Redesigning a minibinder for an ABC transporter permease

The target is an ABC transporter permease from Weeksellaceae, possibly just one domain of it: MKVNQQIDIQQFLPHREPMLFVDTISWIEKTYVEALFTIKSDQLFIQNEYFTEVGLLENMAQVCSTIIGQNYFINFSDVHKGDVIGFISTIKQAEIMQLPKVNQTITTKSTLLEVFDYDEFTISLMQAKVILNDEIIAIATMNLMLQNHKK

The starting binder has 65 residues: NISFWRRLFGQQLDYLQKFREVLDRKRKREGLPEGSVSYNEDEDDEKPPTPEEAIEEYREFLKSQ

The two are predicted to dock like this:
Amino acid sequence: MKVNQQIDIQQFLPHREPMLFVDTISWIEKTYVEALFTIKSDQLFIQNEYFTEVGLLENMAQVCSTIIGQNYFINFSDVHKGDVIGFISTIKQAEIMQLPKVNQTITTKSTLLEVFDYDEFTISLMQAKVILNDEIIAIATMNLMLQNHKK
Amino acid sequence: NISFWRRLFGQQLDYLQKFREVLDRKRKREGLPEGSVSYNEDEDDEKPPTPEEAIEEYREFLKSQ
């Protein structure tokens, strides 16, 4: 699905403040997503006015999680949508080149590579890159664990 | 259940804080400036739990409630 600039991110993710690090989805497909996030001074993962390395990793994971979230909000019944939350279970590879500052806006491009489904949860392999001022500032490959809601 | 989500949220913060310590040690060992680091799981003896290990921790957590 291609997305207009005014999408409500809270419809795609269960994350809420203070653990929400995505502002808007600019483009979304079945296994690929692009999203925007402006660094704020009062959020978690700020040190000396910089968004930290692990803040970037969490941003990448949340951006990728919207791929899975779209299935719960777009392709499933709107009557009983379960809470689906993904957390980083393994960081396989990370390359951080620089950190963004408060008030800068990053673009994160995430690809869902593979999904391993278990009865109670899923493990999803993803890869993402973060762009600031047309330069790649971070790349990561990680597994996300998403809890399937119990029926 | 809000308390279930808050426990998962706390576990995620704890994991990320521990991983930041791994990144900080690697950056300093390699003489890299702040904000620059490279990590590959095959290079680090202090890897985060595998998916199987995370599953076991999660299930043990549920039993302790």

On the target, the site includes a helix bearing Glu53, Val54, Leu57 and Glu58, strand residues from Phe87 to Ile96, and a neighboring patch around Phe121 and Met145. The binder lays its first helix across the target's helix and strand, pairs a short strand with the target's backbone, and rests its second helix on the patch. All structures and binding changes here come from a computational model, not from observation. Each mutant makes two changes to the working design, the best binder so far.

Do Arg20Gln and Glu41Lys do anything to binding? Yes, they are predicted to strengthen it. Arg20, in the first helix, hydrogen bonds to the target's Gln47; glutamine bonds instead to the target's Glu53 and Val54 backbone. Lys41, just past the binder's strand, gives up a salt bridge to target Lys92 but keeps the backbone bond and adds contact with target Thr90. Either change could be responsible, and both enter the working design.

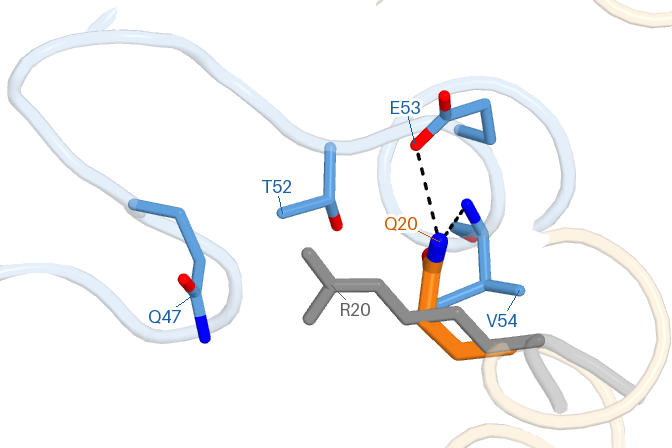
Arg20Gln beside Gln47, Glu53 and Val54, with the old side chain gray, the new one orange and target residues blue. The close-ups each come from a single predicted structure, whose polar contacts are dashed; the description keeps to bonds found in a majority of the models.

With Pro51Gln and Tyr58Phe, is binding increased, decreased or unchanged? Increased, the model says. Loop residue 51 trades contact with target Tyr118 for a hydrogen bond to the target's Ile88 backbone, something proline cannot donate. In the second helix, Phe58 keeps the target's Phe87 and Met145 and exchanges Phe121 for Leu146 and Gln147, a largely nonpolar setting that may suit a ring without a hydroxyl. Both changes stay.

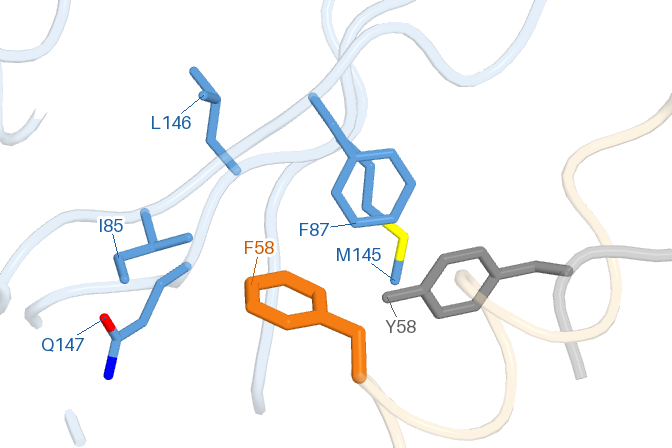
Tyr58Phe near target Phe87, Met145, Leu146 and Gln147, with the old binder laid onto the new pose.

Could Leu16Phe and Phe19Ile boost affinity? No, predicted binding falls sharply. Leu16 normally fits against the target's Phe45, Val54 and Glu58, and Phe19 against its Val54, Leu57 and Ile91. The model cannot place the mutant reliably. Both replacements are hydrophobic, so shape is the likelier problem.

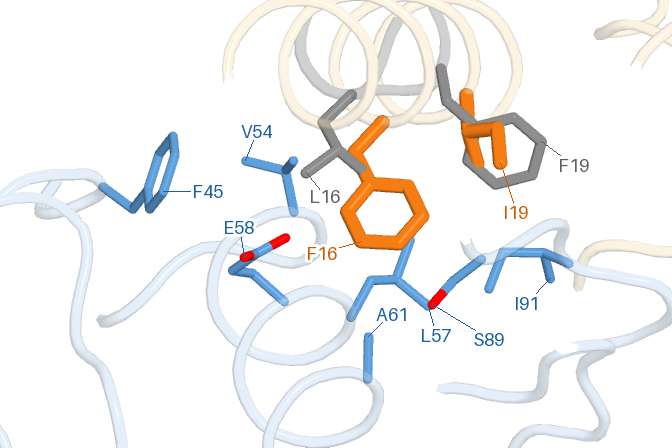
Leu16Phe and Phe19Ile with target Phe45, Val54, Leu57 and Ile91.

Is the binder improved by Leu16Arg and Ile55Glu? It appears not; modelled binding is far worse. Arg16 gains a salt bridge to target Glu58, but Glu55 abandons isoleucine's packing on the target's Phe87, Ser89 and Met145 and ends up near its like-charged Glu120. The whole pose shifts. One salt bridge probably cannot pay for putting charges at two greasy positions.

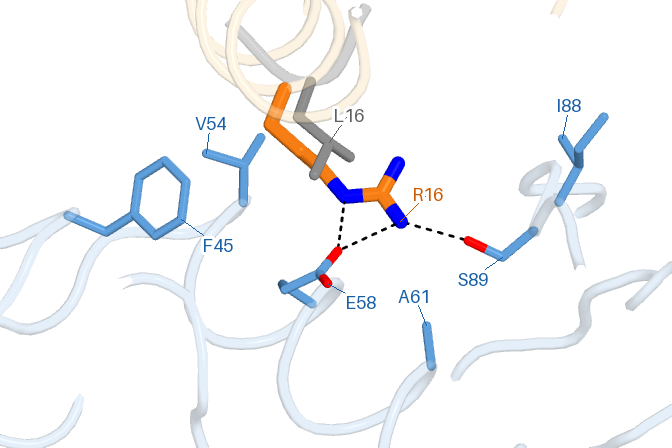
Leu16Arg among target Phe45, Val54, Glu58 and Ser89.

Do Gln20Lys and Ser36Thr affect binding at all? Yes, the prediction is weaker binding. Lys20 forms a salt bridge with target Glu53 and a hydrogen bond with target Gln47, but loses glutamine's bond to the target's Val54 backbone. Thr36, in the loop before the strand, settles against target Met97, which serine only grazed. The lost backbone bond is a plausible cost.

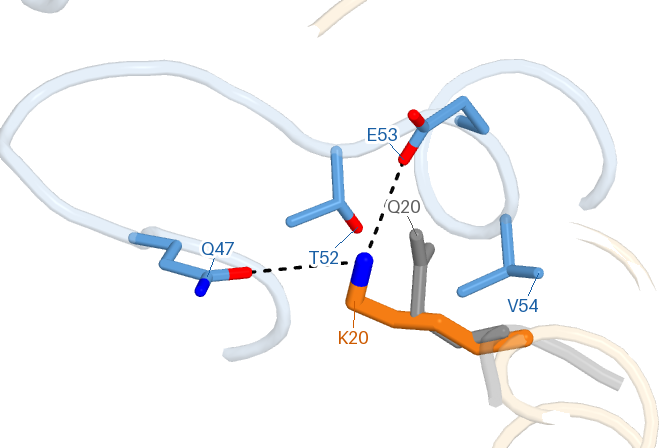
Gln20Lys beside target Gln47, Thr52, Glu53 and Val54.

Which way do Leu13Glu and Leu23Arg move binding? Steeply down, in the prediction. These first-helix leucines lie against the target's Phe45 and Glu53 respectively, and without them no dependable complex emerges. Arginine looks a natural partner for glutamate, but a carboxylate beside an aromatic ring may be costly.

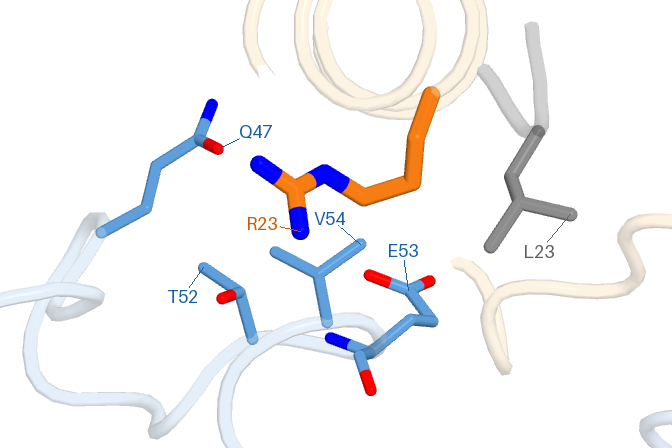
Leu23Arg near target Glu53 and Val54, with the mutant laid onto the earlier pose.

Could Phe9Gln and Ser38Thr tighten the complex? Yes, they are expected to. Phe9 now only brushes target His15, and Gln9 finds no lasting partner, so the swap may simply remove an exposed hydrophobic ring. Thr38 makes firmer contact with target Glu95 than serine did, and its branched side chain generally suits a strand. Both are carried forward.

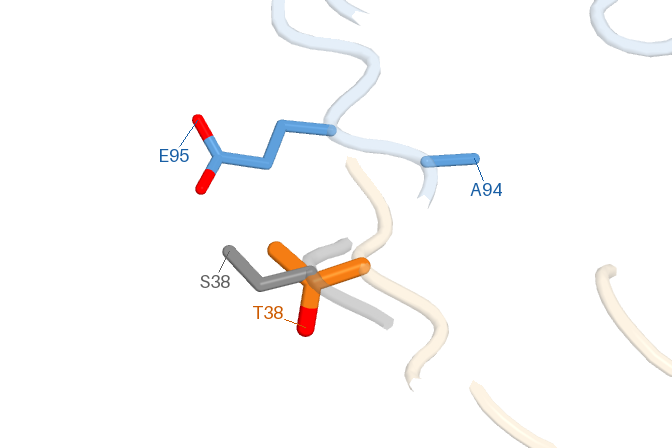
Ser38Thr next to target Ala94 and Glu95.

Do Phe19Lys and Leu62Phe make a better binder? Apparently not; computed binding drops a long way. Lys19 retains the target's Ile91 but loses Val54 and Leu57, bringing a charge to a nonpolar surface. In the second helix, Phe62 holds none of leucine's contacts with target Glu120, Phe121 and Gln147. Both helices seem to lose support.

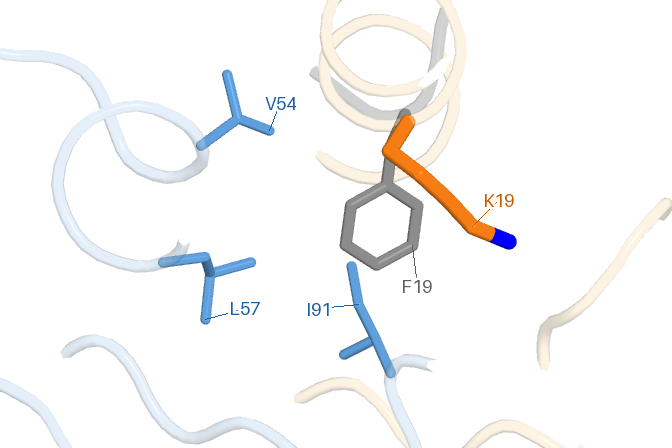
Phe19Lys with target Val54, Leu57 and Ile91.

Do Gln9Lys and Ser36Val make any difference? Yes, they weaken predicted binding. Neither glutamine nor lysine at 9 has a steady partner, and valine at 36 skims the target's Ile96 and Met97 just as serine does. A few contacts change elsewhere, but those at the changed positions do not explain the decline.

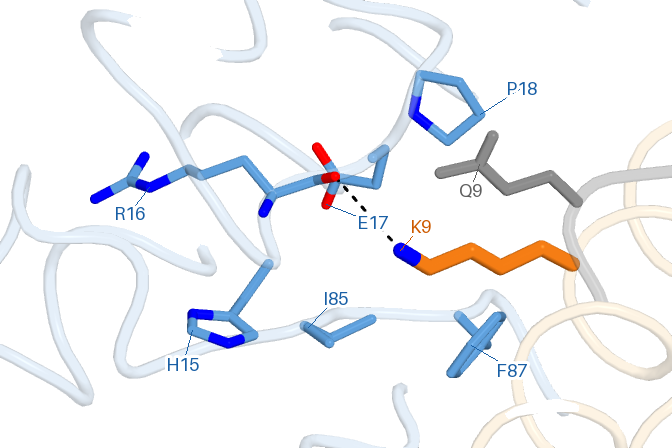
Gln9Lys near target His15, Arg16 and Phe87.

Does binding rise, fall or hold with Asn40Tyr and Lys63Arg? It falls, according to the model. Tyr40, on the strand, reaches the target's Gln93 and hydrogen bonds to its Glu95, while Arg63 loses a faint contact with target Glu120. The pose shifts and Gln51 loses its bond to the target's Ile88 backbone, which may outweigh the local gains.

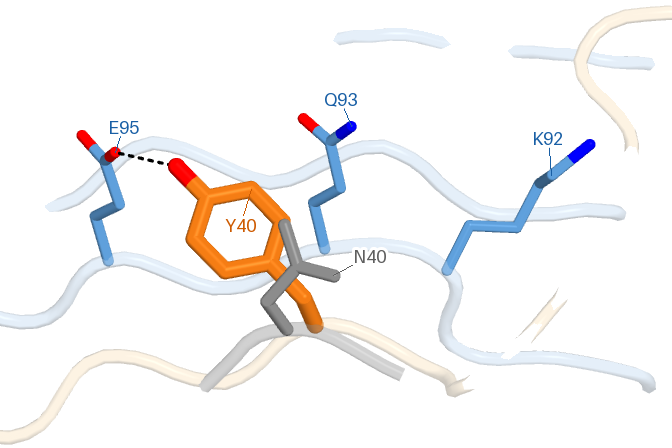
Asn40Tyr beside target Lys92, Gln93 and Glu95.

Could Gln12Gly and Tyr15Lys raise affinity? No, a large loss is predicted. Glycine removes the side chain resting on target Phe87 and tends to destabilize helices. Lys15 hardly reaches target Ile88, whereas tyrosine sat on target Ile91. The first helix probably loses much of its hold on the target's strand.

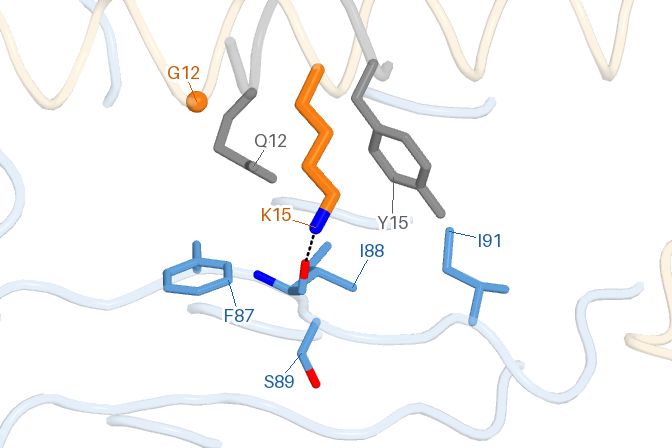
Gln12Gly and Tyr15Lys with target Phe87, Ile88 and Ile91.

Is the binder improved by Phe19Met and Ser36Thr? It appears so, in the model. Met19 keeps the target's Val54 and Ile91, though not Leu57; a flexible, unbranched, nonpolar chain may fit here more easily than the alternatives tried. Thr36 again meets target Met97. It also appeared in the weaker Gln20Lys mutant, so it does not guarantee a gain. Both changes join the working design.

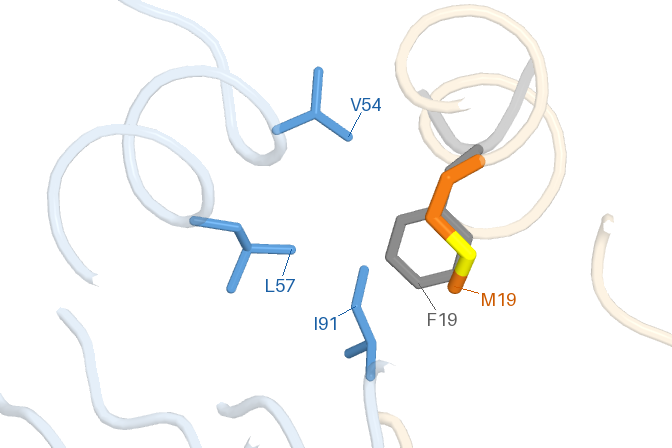
Phe19Met with target Val54, Leu57 and Ile91.

Do Gln12Tyr and Lys63Glu do anything to binding? Yes, they greatly weaken it in the prediction. Tyr12 keeps target Phe87 and adds hydrogen bonds to the target's Glu58 and Ile88 backbone. However, Gln51 loses its own bond to that backbone, and Tyr15 leaves target Ile91. Glu63 drops lysine's contact with target Glu120, perhaps through repulsion. More contacts at one position need not mean a better interface.

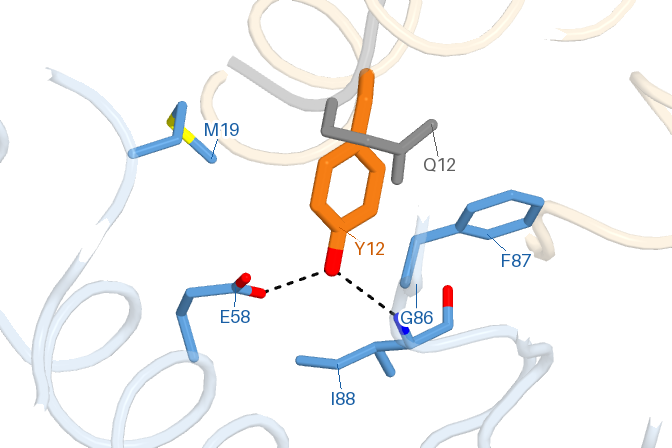
Gln12Tyr among target Met19, Glu58, Phe87 and Ile88.

Is binding higher, lower or level with Gln12Lys and Leu16Phe? Much lower, as computed. Lys12 leaves target Phe87 for a salt bridge with target Glu58. Phe16 touches the same residues as leucine, yet the binder loses packing at Gln51, Ala54 and Leu62. The larger ring may disturb how the binder sits, though neither mutant containing it tests it alone.

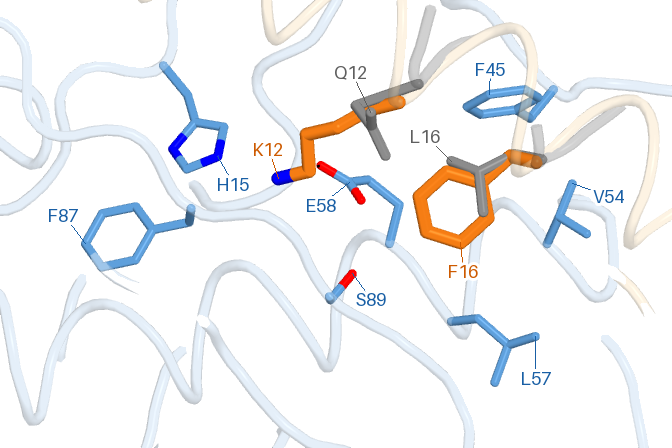
Gln12Lys and Leu16Phe with target Phe45, Val54, Glu58 and Phe87.

Could Tyr15Asp and Gln51Met strengthen the interaction? No, it is expected to weaken greatly. Short, charged Asp15 loses tyrosine's packing on the target's Ile88 and Ile91. Met51 cannot make glutamine's side-chain hydrogen bond, and leaves the target's Phe87, Ile88 and Ser89 for Ile123. Two holds on the same target strand go at once.

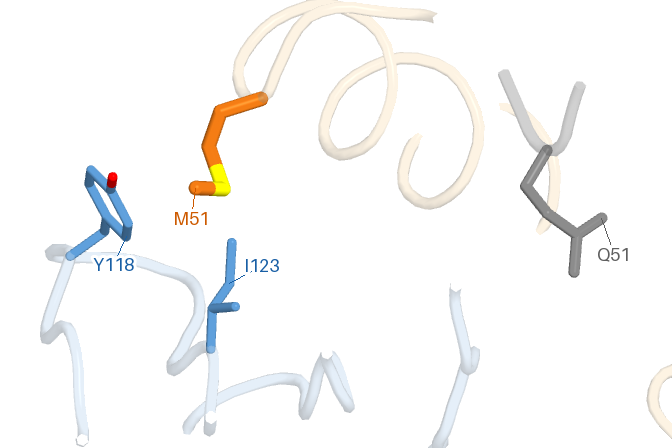
Gln51Met near target Tyr118 and Ile123, with the old binder laid onto the new pose.

Does the binder benefit from Leu23Glu and Val37Ile? It appears not; the prediction is far worse, with no trustworthy placement. Leu23 only lightly touches the target, but glutamate there would lie near target Glu53, as the binder's Asp24 already does. Val37 packs and pairs backbones with target Ile96, where extra bulk may not fit. Either could be the cause.

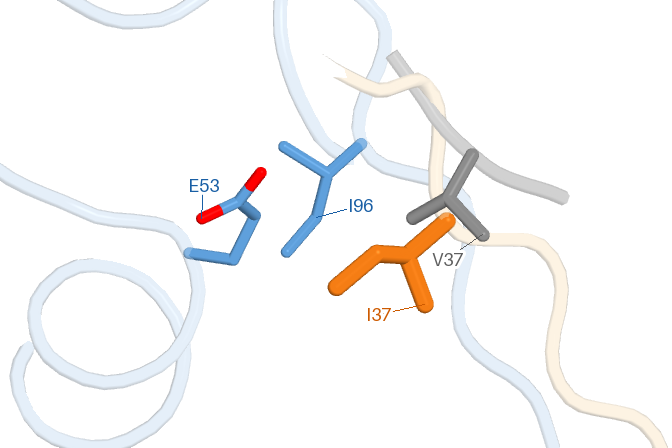
Val37Ile with target Ile96 and Glu53.

Do Leu8Glu and Tyr39Ala matter for binding? Yes, modelled binding collapses, and the pose becomes uncertain. Leu8 covers target Phe87, while Tyr39 packs on target Ile91 and pairs backbones with target Ala94. Alanine could keep that pairing, but neither replacement is likely to restore the hydrophobic cover.

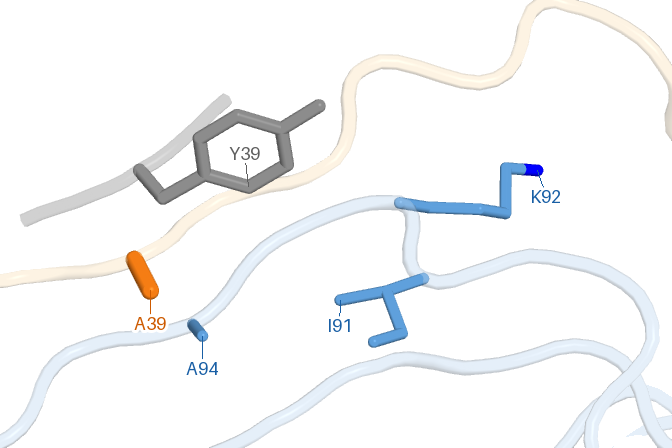
Tyr39Ala near target Ile91, Lys92 and Ala94, with the mutant laid onto the earlier pose.

Do Tyr15Met and Gln20Lys increase binding, decrease it or leave it alone? They decrease it greatly, the model says. Met15 keeps target Ile88 but loses Ile91. Lys20 again turns to target Gln47, giving up hydrogen bonds to the target's Glu53 and Val54 backbone, and Gln51 also loses its contacts. Both lysine mutants are consistent with a preference for glutamine at 20.

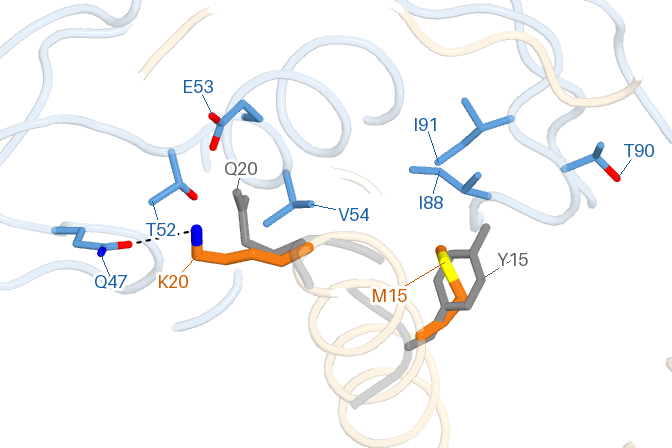
Tyr15Met and Gln20Lys with target Gln47, Glu53, Val54, Ile88 and Ile91.

Could Gln20Pro and Arg59Glu boost affinity? No, it is predicted to plunge, and the model finds no convincing complex. Proline removes glutamine's hydrogen bonds and probably kinks the first helix. Glu59 replaces an arginine lying along the target's Phe121 and Met145 with a shorter, oppositely charged side chain.

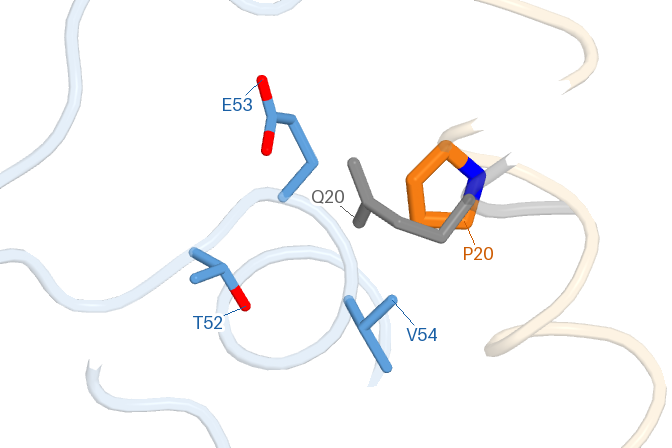
Gln20Pro beside target Thr52, Glu53 and Val54.

The best design carries Phe9Gln, Phe19Met, Arg20Gln, Ser36Thr, Ser38Thr, Glu41Lys, Pro51Gln and Tyr58Phe. It is predicted to bind far better than the starting binder, with a confidently modelled interface: NISFWRRLQGQQLDYLQKMQEVLDRKRKREGLPEGTVTYNKDEDDEKPPTQEEAIEEFREFLKSQ

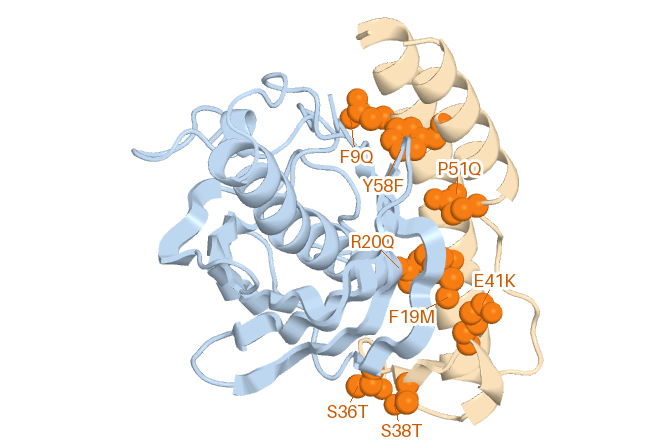
The final complex, with the target pale blue, the binder pale orange and side chains that differ from the start as orange spheres.

What does this target want? Since changes came in pairs, each preference is an inference. The predictions favor a nonpolar face on the binder's first helix, with Leu8, Leu13, Tyr15, Leu16 and Met19 covering the target's Phe45, Val54, Phe87, Ile88 and Ile91. On the second helix, they favor Ile55, Phe58 and Leu62 across the surface from target Phe87 to Gln147. The binder's Val37, Tyr39 and Lys41 should keep their backbone pairing with the target's Ile96, Ala94 and Lys92, and threonine fits at binder positions 36 and 38.

Among the binder's polar residues, the predictions favor glutamine at 20 and 51, where it bonds to the target's backbone, and at 12, against target Phe87. They disfavor charges on the nonpolar face even when a salt bridge forms, extra bulk at 12 or 16, glycine or proline in the first helix, and new acidic side chains near the target's Glu53 or Glu120.